Client: Which surface of the target does this nanobody cover? The target is a RelE/StbE family addiction module toxin from Verrucomicrobiota.

Target sequence: MDFKVIWTPRGLESLRSALEYVAERNPDAAARLGTAILRGVGRLEQFPHLGHVFHKLGRDDVREMPVRPYRVFYRVIEPQRVVYVLTVWHGARQEPDFQGDDIQ

Starting nanobody: QVQLVETGGGLVQAGGSLRLSCATSGFSSPIFLRGWYRQAPGKERELVASIFDTGRTFYADSVKGRFTISRDNAKNTISLEMNSLKPDDTAVYYCNIQVFLSGGGDNWGQGTQVTVSS

Co-folded model of the target and the binder:
Amino acid sequence: MDFKVIWTPRGLESLRSALEYVAERNPDAAARLGTAILRGVGRLEQFPHLGHVFHKLGRDDVREMPVRPYRVFYRVIEPQRVVYVLTVWHGARQEPDFQGDDIQ
Amino acid sequence: QVQLVETGGGLVQAGGSLRLSCATSGFSSPIFLRGWYRQAPGKERELVASIFDTGRTFYADSVKGRFTISRDNAKNTISLEMNSLKPDDTAVYYCNIQVFLSGGGDNWGQGTQVTVSS
Repeated sequence: MDFKVIWTPRGLESLRSALEYVAERNPDAAARLGTAILRGVGRLEQFPHLGHVFHKLGRDDVREMPVRPYRVFYRVIEPQRVVYVLTVWHGARQEPDFQGDDIQ
Repeated sequence: QVQLVETGGGLVQAGGSLRLSCATSGFSSPIFLRGWYRQAPGKERELVASIFDTGRTFYADSVKGRFTISRDNAKNTISLEMNSLKPDDTAVYYCNIQVFLSGGGDNWGQGTQVTVSS
């Protein structure tokens, strides 16, 4: 049975911000990036462990996968068979801070 | 299944106007991004205009100031108002949507032909 993929509010806002930033310079590139990110996230329904564990948090349930030049961070909750998409993050930035309801 | 039906194309003289409409249906999650694309013979499909779920709009440089994208959420339609048309705007025009869950961006309608004569 597939995992259910859920976008957190911060995940949605980060996707929007990334795509709008790209669209200001190249709307076509933003649309292609959006397609690539949504396709990659869609694969998490069947392959929730596709990305690498983000070890800097000292836990193994937060993972990342690349959709260059961005990194998509997500959390896998095995008992509930749910993936939360946490943030879309530009690879050249300092790594994101995860707090609150996104990570318990 | 996402379904997209473009209408409103036709033959128009340079300097003229057309309004394209796109009926959208069959999506199971909220639409995140709506776009109009065009493809001229022998060229790749290119984005013309986009509108995010926030209402922010973006345009290709070649159409800025002449084209306006809009949406009607109640009717699930996307519109493209095209003014000051040029022969270079001749193409098949397609609409597209991206939804938050899986499958955005891969569904295309038949398109509507816009031909601008000099």

Consultant: It covers a mostly helical face of hydrophobic and charged residues, plus part of a strand. All structures and outcomes here are model predictions, untested by experiment. Numbering runs sequentially along each chain, without an antibody scheme, and mutations always refer to the binder.

Client: What does R56Y do in CDR2?

Consultant: Arg56 forms salt bridges with target Glu20 and Glu24. Tyrosine is predicted to weaken binding greatly, and no reliable pose emerges, probably because a neutral ring cannot replace that charge pairing.

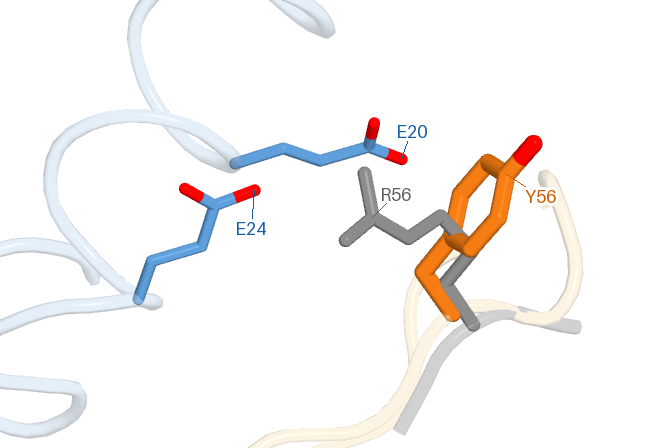
R56Y overlaid on the earlier pose, with the old side chain gray, the new one orange, and target Glu20 and Glu24 blue. The close-ups each come from a single predicted structure, whose polar contacts are dashed; a bond that most other predictions lack is treated as absent in the text.

Client: And F32L, in CDR1?

Consultant: Phe32 rests against target Leu15 and Leu19. Computed binding goes up, making this the current lead. Leucine keeps both contacts, while binder Leu33 gains target Ala31 and binder Phe52 gains target Ala23. The smaller side chain may let the loops settle closer.

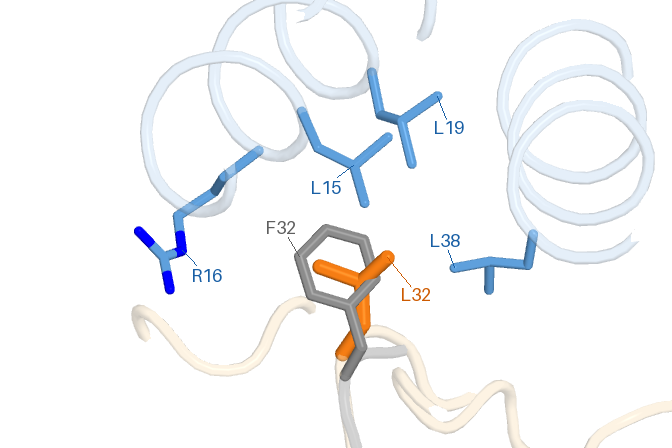
F32L with target Leu15, Arg16, Leu19 and Leu38.

Client: What about L33A+S50T+D53F+L101Y?

Consultant: Leu33 contacts target Ala31 and Asp53 pairs with target Arg16, while Ser50 and Leu101 graze target Pro27 and Val5. The design scores far below the current lead and cannot be placed confidently. Losing the salt bridge is one plausible cause.

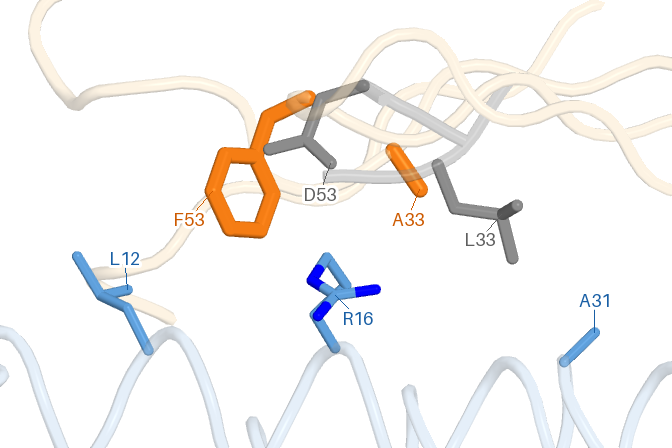
D53F and L33A with target Leu12, Arg16 and Ala31.

Client: How does F58L+Y59L fare?

Consultant: Phe58 lies across target Glu20, Ala23, Glu24 and Pro27, and Tyr59 just brushes that proline. The predicted effect is strongly negative, with an uncertain pose. Leucine may cover this broad patch less well than a flat ring.

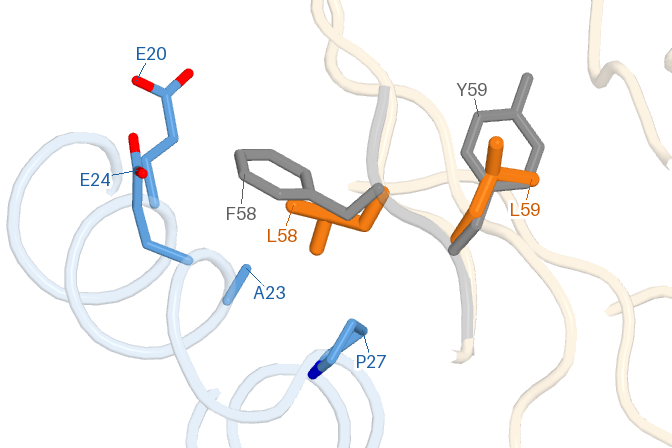
F58L+Y59L overlaid on the earlier pose, with target Glu20, Ala23, Glu24 and Pro27.

Client: What happens with R56Y+V99Q+F100L+S102I?

Consultant: Arg56 bridges the two target glutamates. In CDR3, Phe100 contacts target Leu12 and Leu15, its backbone hydrogen bonding to target Trp7, while Val99 and Ser102 skim target Leu38 and Glu45. Computed binding goes down sharply. Tyr56 meets target Glu20 without a salt bridge, and Leu100 touches target Trp7 and Leu12 but loses Leu15 and the hydrogen bond. Both changes could contribute.

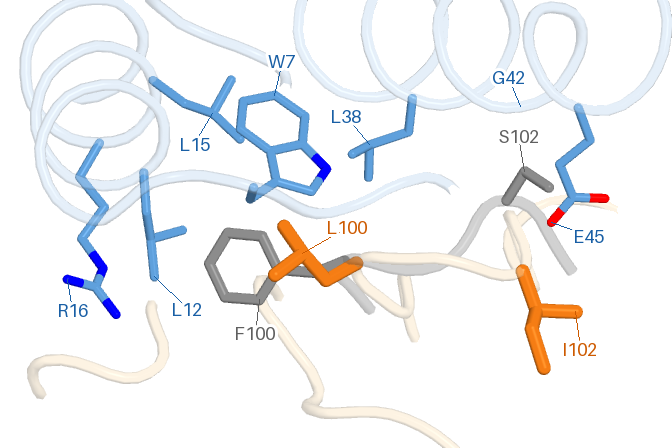
F100L and S102I with target Trp7, Leu12, Leu15 and Glu45.

Client: And F52V+S102H?

Consultant: Phe52 sits on target Leu19, Glu20 and Ala23, whereas Ser102 hardly reaches target Glu45. This design is predicted to bind much more weakly and has no dependable pose. Valine may be too short to fill the ring's place, though the histidine could also matter.

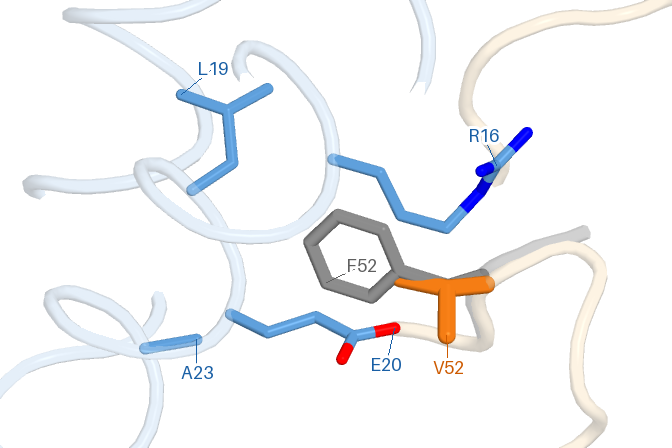
F52V overlaid on the earlier pose, with target Arg16, Leu19, Glu20 and Ala23.

Client: What of D53T+T54A+F58Y+Y59I?

Consultant: Asp53 pairs with target Arg16, while Thr54 touches that arginine and hydrogen bonds to target Glu20. Phe58 covers its helical patch, with Tyr59 at the edge. The set is predicted to weaken binding greatly, leaving the pose unresolved. Removing two neighboring polar interactions is a possible explanation.

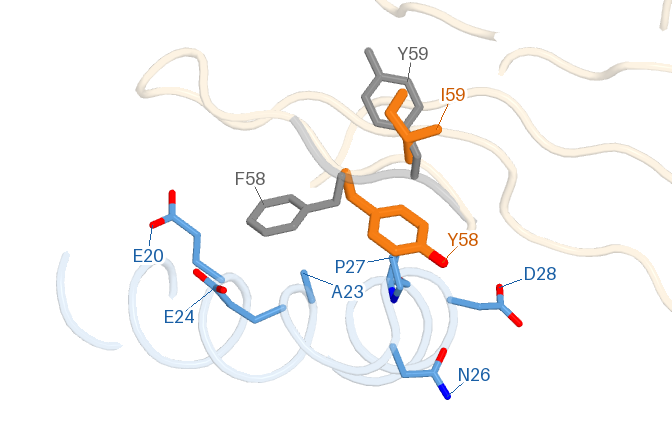
F58Y and Y59I overlaid on the earlier pose, with target Glu20, Ala23, Glu24 and Pro27.

Client: How about R56K+F58N+V99R+D106E?

Consultant: Arg56 and Phe58 share the target's Glu20 and Glu24, Val99 grazes target Leu38, and Asp106 pairs with target Arg39. The design scores below the current lead. Lys56 keeps a salt bridge only to target Glu24, and Glu106 shifts to target Thr35, so lost charge pairs may be responsible. Asn58 covers less surface but hydrogen bonds to the backbone of target Ala23.

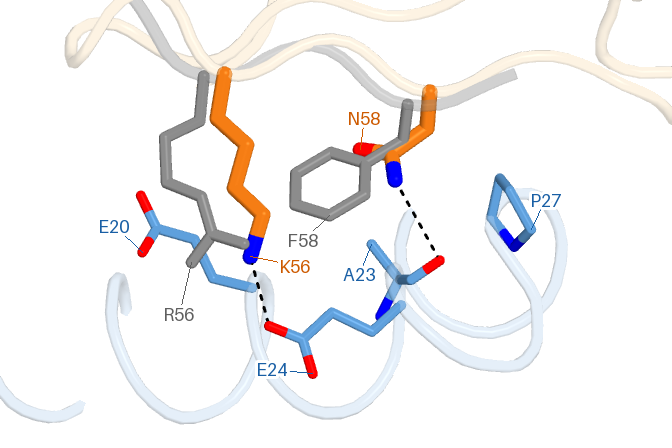
F58N and R56K with target Glu20, Ala23, Glu24 and Pro27.

Client: What does Y59M do alone?

Consultant: Tyr59 makes only glancing contact with target Pro27. The predicted effect is negative. Methionine has no stable target contact, and others disappear, including binder Leu47's backbone hydrogen bond to target Asp28. The tyrosine may support the binding surface indirectly.

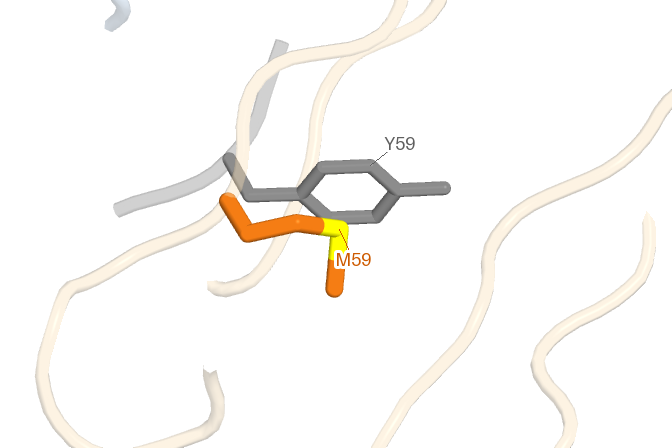
Y59M, with no target residue close enough to draw.

Client: And F52W?

Consultant: Phe52 nestles against target Leu19, Glu20 and Ala23. With tryptophan, computed binding goes down steeply and no convincing pose remains. Together with the valine design, this suggests a space fitted to phenylalanine's size.

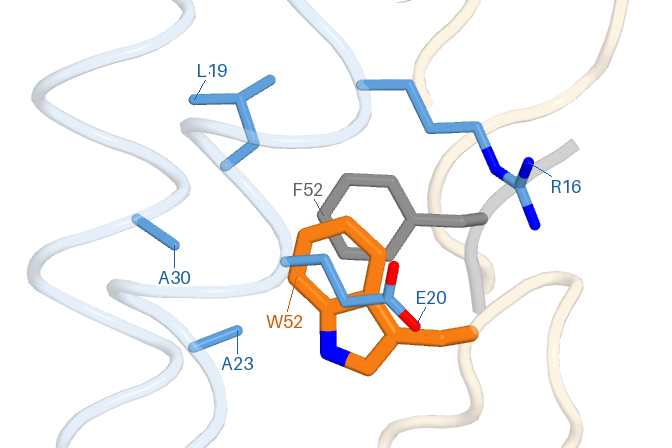
F52W with target Arg16, Leu19, Glu20, Ala23 and Ala30.

Client: Where does R56I+F58P+Y59G+L101A land?

Consultant: Arg56 supplies salt bridges and Phe58 broad packing, while Tyr59 and Leu101 brush target Pro27 and Val5. It scores far below the current lead. Ile56 scarcely reaches the target glutamates, and Pro58 keeps only target Ala23 and Pro27. Besides the lost charge, proline and glycine might disturb the binder's backbone.

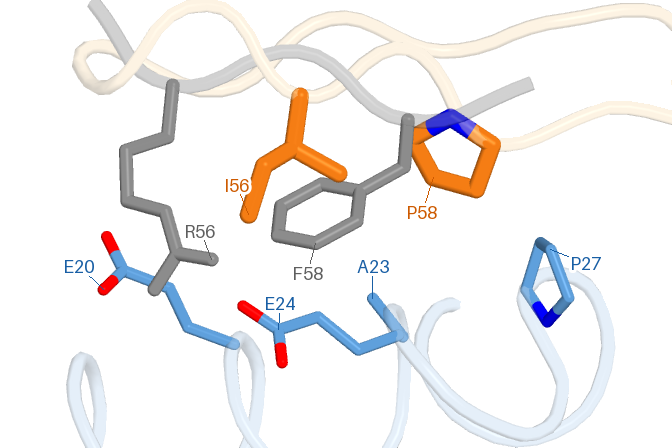
F58P and R56I with target Glu20, Ala23, Glu24 and Pro27.

Client: What about T54S+F58N+V99R+F100Y?

Consultant: Thr54 contacts target Arg16 and Glu20, Phe58 covers its patch, Val99 skims target Leu38, and Phe100 meets target Leu12 and Leu15. Computed binding is essentially unchanged, so the current lead stays. Ser54 keeps the hydrogen bond to target Glu20, Asn58 again bonds to target Ala23's backbone, and Tyr100 adds packing against target Trp7. The mutations may each be tolerated, or their effects may cancel.

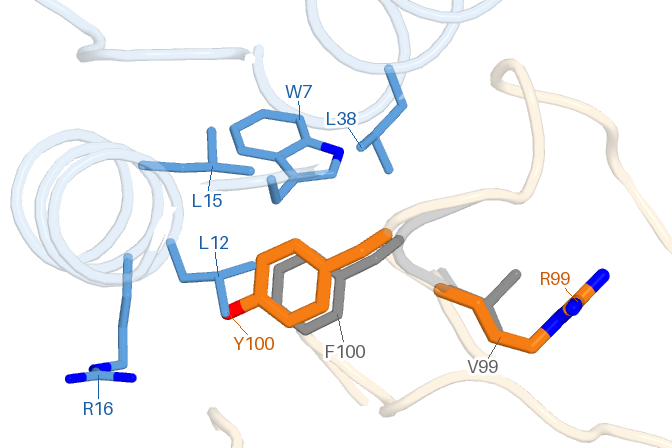
F100Y and V99R with target Trp7, Leu12, Leu15 and Leu38.

Client: And T54L+F58L?

Consultant: Thr54 hydrogen bonds to target Glu20, which Phe58 also touches. The pair is predicted to weaken binding severely, without a trustworthy pose. Leucine lacks the hydroxyl that serine preserves, but F58L could equally be the cause.

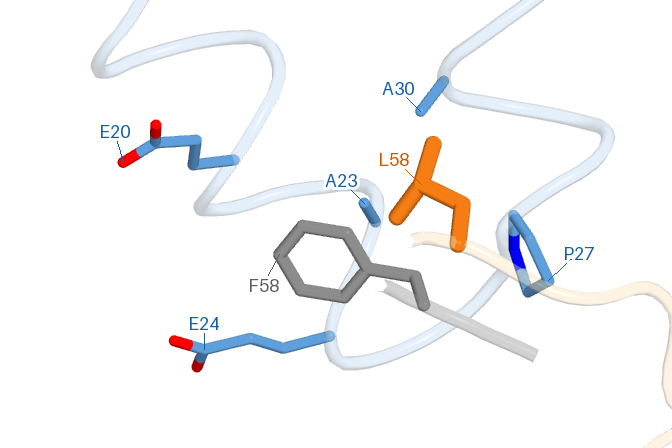
F58L with target Glu20, Ala23, Glu24, Pro27 and Ala30.

Client: How does S50I+D53W+R56Y+Q98N compare?

Consultant: Ser50 grazes target Pro27, and Asp53 and Arg56 make CDR2's salt bridges. Gln98 touches target Gly34 and hydrogen bonds to target Thr35 and Ala31's backbone. The predicted effect is strongly negative, and the binder's placement is unclear. Exchanging both charged residues for bulky rings probably contributes.

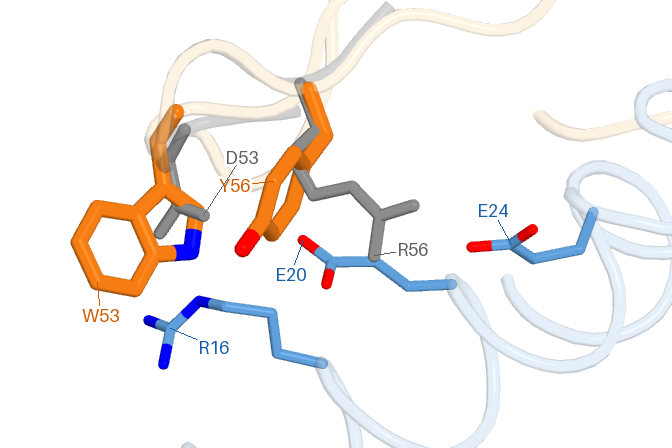
R56Y and D53W overlaid on the earlier pose, with target Arg16, Glu20 and Glu24.

Client: What does S102P+G105V do?

Consultant: Ser102 only brushes target Glu45, and Gly105 has no consistent contact. This design is predicted to bind more tightly and becomes the current lead, retaining F32L. Pro102 lies against target Gly42 and Glu45, Val105 against target Thr35 and Leu38, and binder Phe100 also reaches that leucine. Added nonpolar contact and a stiffer loop are plausible reasons, though neither mutation is assessed alone.

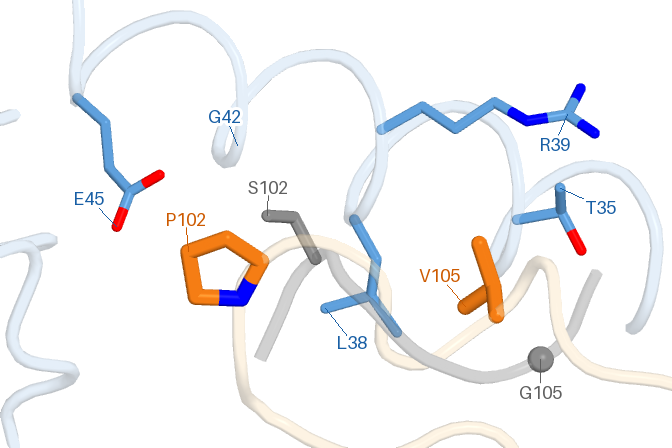
S102P+G105V with target Thr35, Leu38, Arg39, Gly42 and Glu45.

Client: And F58I+F100L?

Consultant: Here Phe58 contacts target Ala23, Glu24 and Pro27, and Phe100 spans target Trp7, Leu12, Leu15 and Leu38. Computed binding goes down a long way. Ile58 loses target Glu24, and Leu100 loses target Leu15 and Leu38, despite a backbone hydrogen bond to target Trp7. The smaller side chains seem to leave gaps.

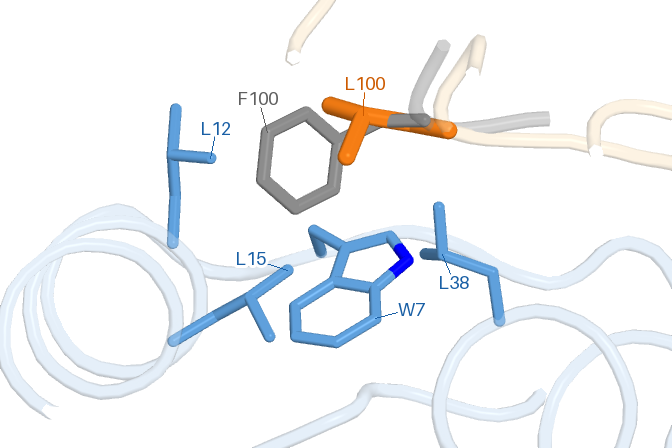
F100L with target Trp7, Leu12, Leu15 and Leu38.

Client: What happens with Q98L+V99R+F100K+L101K?

Consultant: Gln98 hydrogen bonds to target Ala31 and Thr35, Phe100 fills that hydrophobic patch, Val99 grazes target Leu38, and Leu101 has no lasting contact. The combination is predicted to strengthen binding and becomes the current lead. Leu98 rests on target Gly34, Thr35 and Leu38, while binder Pro102 trades target Gly42 for Val5 and Val41. Arg99 and Lys101 hardly touch the target. The new packing may outweigh the lost hydrogen bonds, but the contacts explain this only partly: Lys100 keeps just target Leu12 and sits near the like charge of target Arg16.

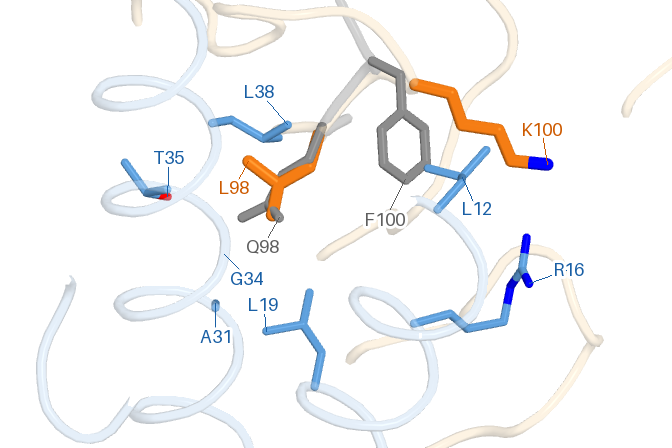
Q98L and F100K with target Leu12, Arg16, Gly34, Thr35 and Leu38.

Client: How about K101R+G104E?

Consultant: Lys101 skims target Trp7 and Leu38, and Gly104 also brushes that leucine. The design scores below the current lead. Neither new residue holds a target contact, and binder Val105 loses target Leu38. Replacing glycine may reshape the loop.

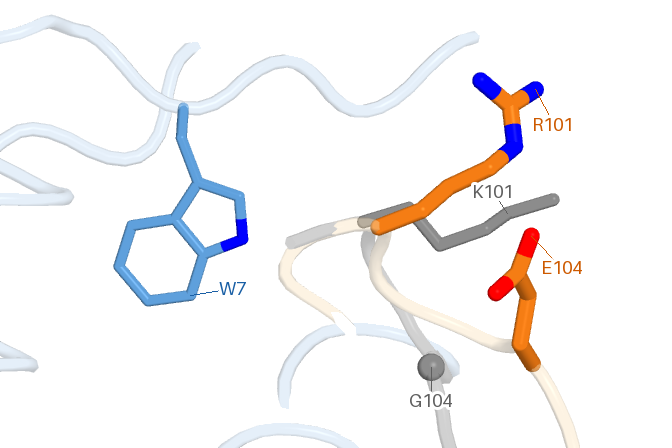
K101R+G104E with target Trp7.

Client: And F58S+P102Q?

Consultant: Phe58 covers target Glu20, Ala23, Glu24 and Pro27, and Pro102 sits against target Val5, Trp7 and Val41. This design is predicted to bind far more weakly. Ser58 retains only target Ala23, bonding to its backbone, and Gln102 moves to target Leu38, whose backbone hydrogen bond with binder Gly103 disappears. Reduced packing at both sites is the likely cost.

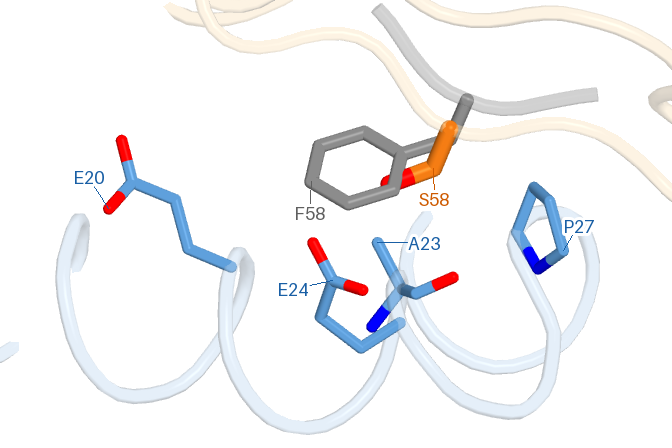
F58S with target Glu20, Ala23, Glu24 and Pro27.

Client: Which design is best overall?

Consultant: The one carrying F32L+Q98L+V99R+F100K+L101K+S102P+G105V. It scores far above the start in predicted binding, with a confidently modelled interface.

Final sequence: QVQLVETGGGLVQAGGSLRLSCATSGFSSPILLRGWYRQAPGKERELVASIFDTGRTFYADSVKGRFTISRDNAKNTISLEMNSLKPDDTAVYYCNILRKKPGGVDNWGQGTQVTVSS

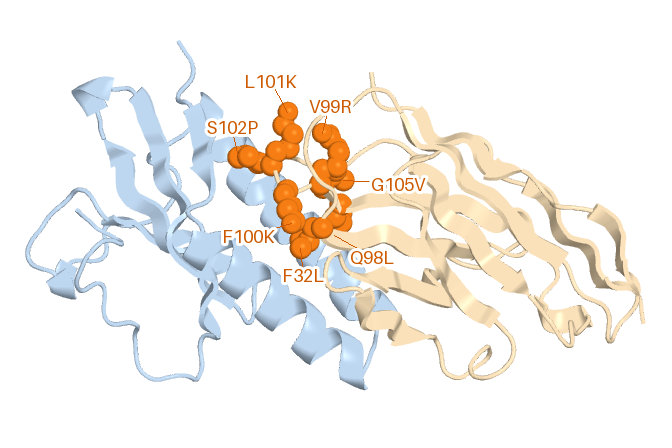
The final complex, with the target pale blue, the binder pale orange and side chains that differ from the start as orange spheres.

Client: So what does this target want from a binder?

Consultant: The predictions favor keeping CDR2's polar pattern: Asp53 opposite target Arg16, a small hydroxyl residue at 54 for target Glu20, and Arg56 for target Glu20 and Glu24. They also favor the binder's Phe52 and Phe58 against the helix, Tyr59 beside them, and leucine at 32. In CDR3, they favor compact nonpolar residues, with Leu98 and Val105 around target Thr35 and Leu38, and Pro102 at target Val5, Trp7 and Val41, although these arrive only in combinations.

They argue against removing CDR2's charges, resizing Phe52 or, less certainly, replacing binder Gly104. Every design with an aliphatic residue at binder position 58, or leucine at 100, scores far below the design it comes from, always alongside other mutations. Yet neither position strictly needs a ring, since Asn58 appears in a design with unchanged computed binding, and Lys100 in the best one.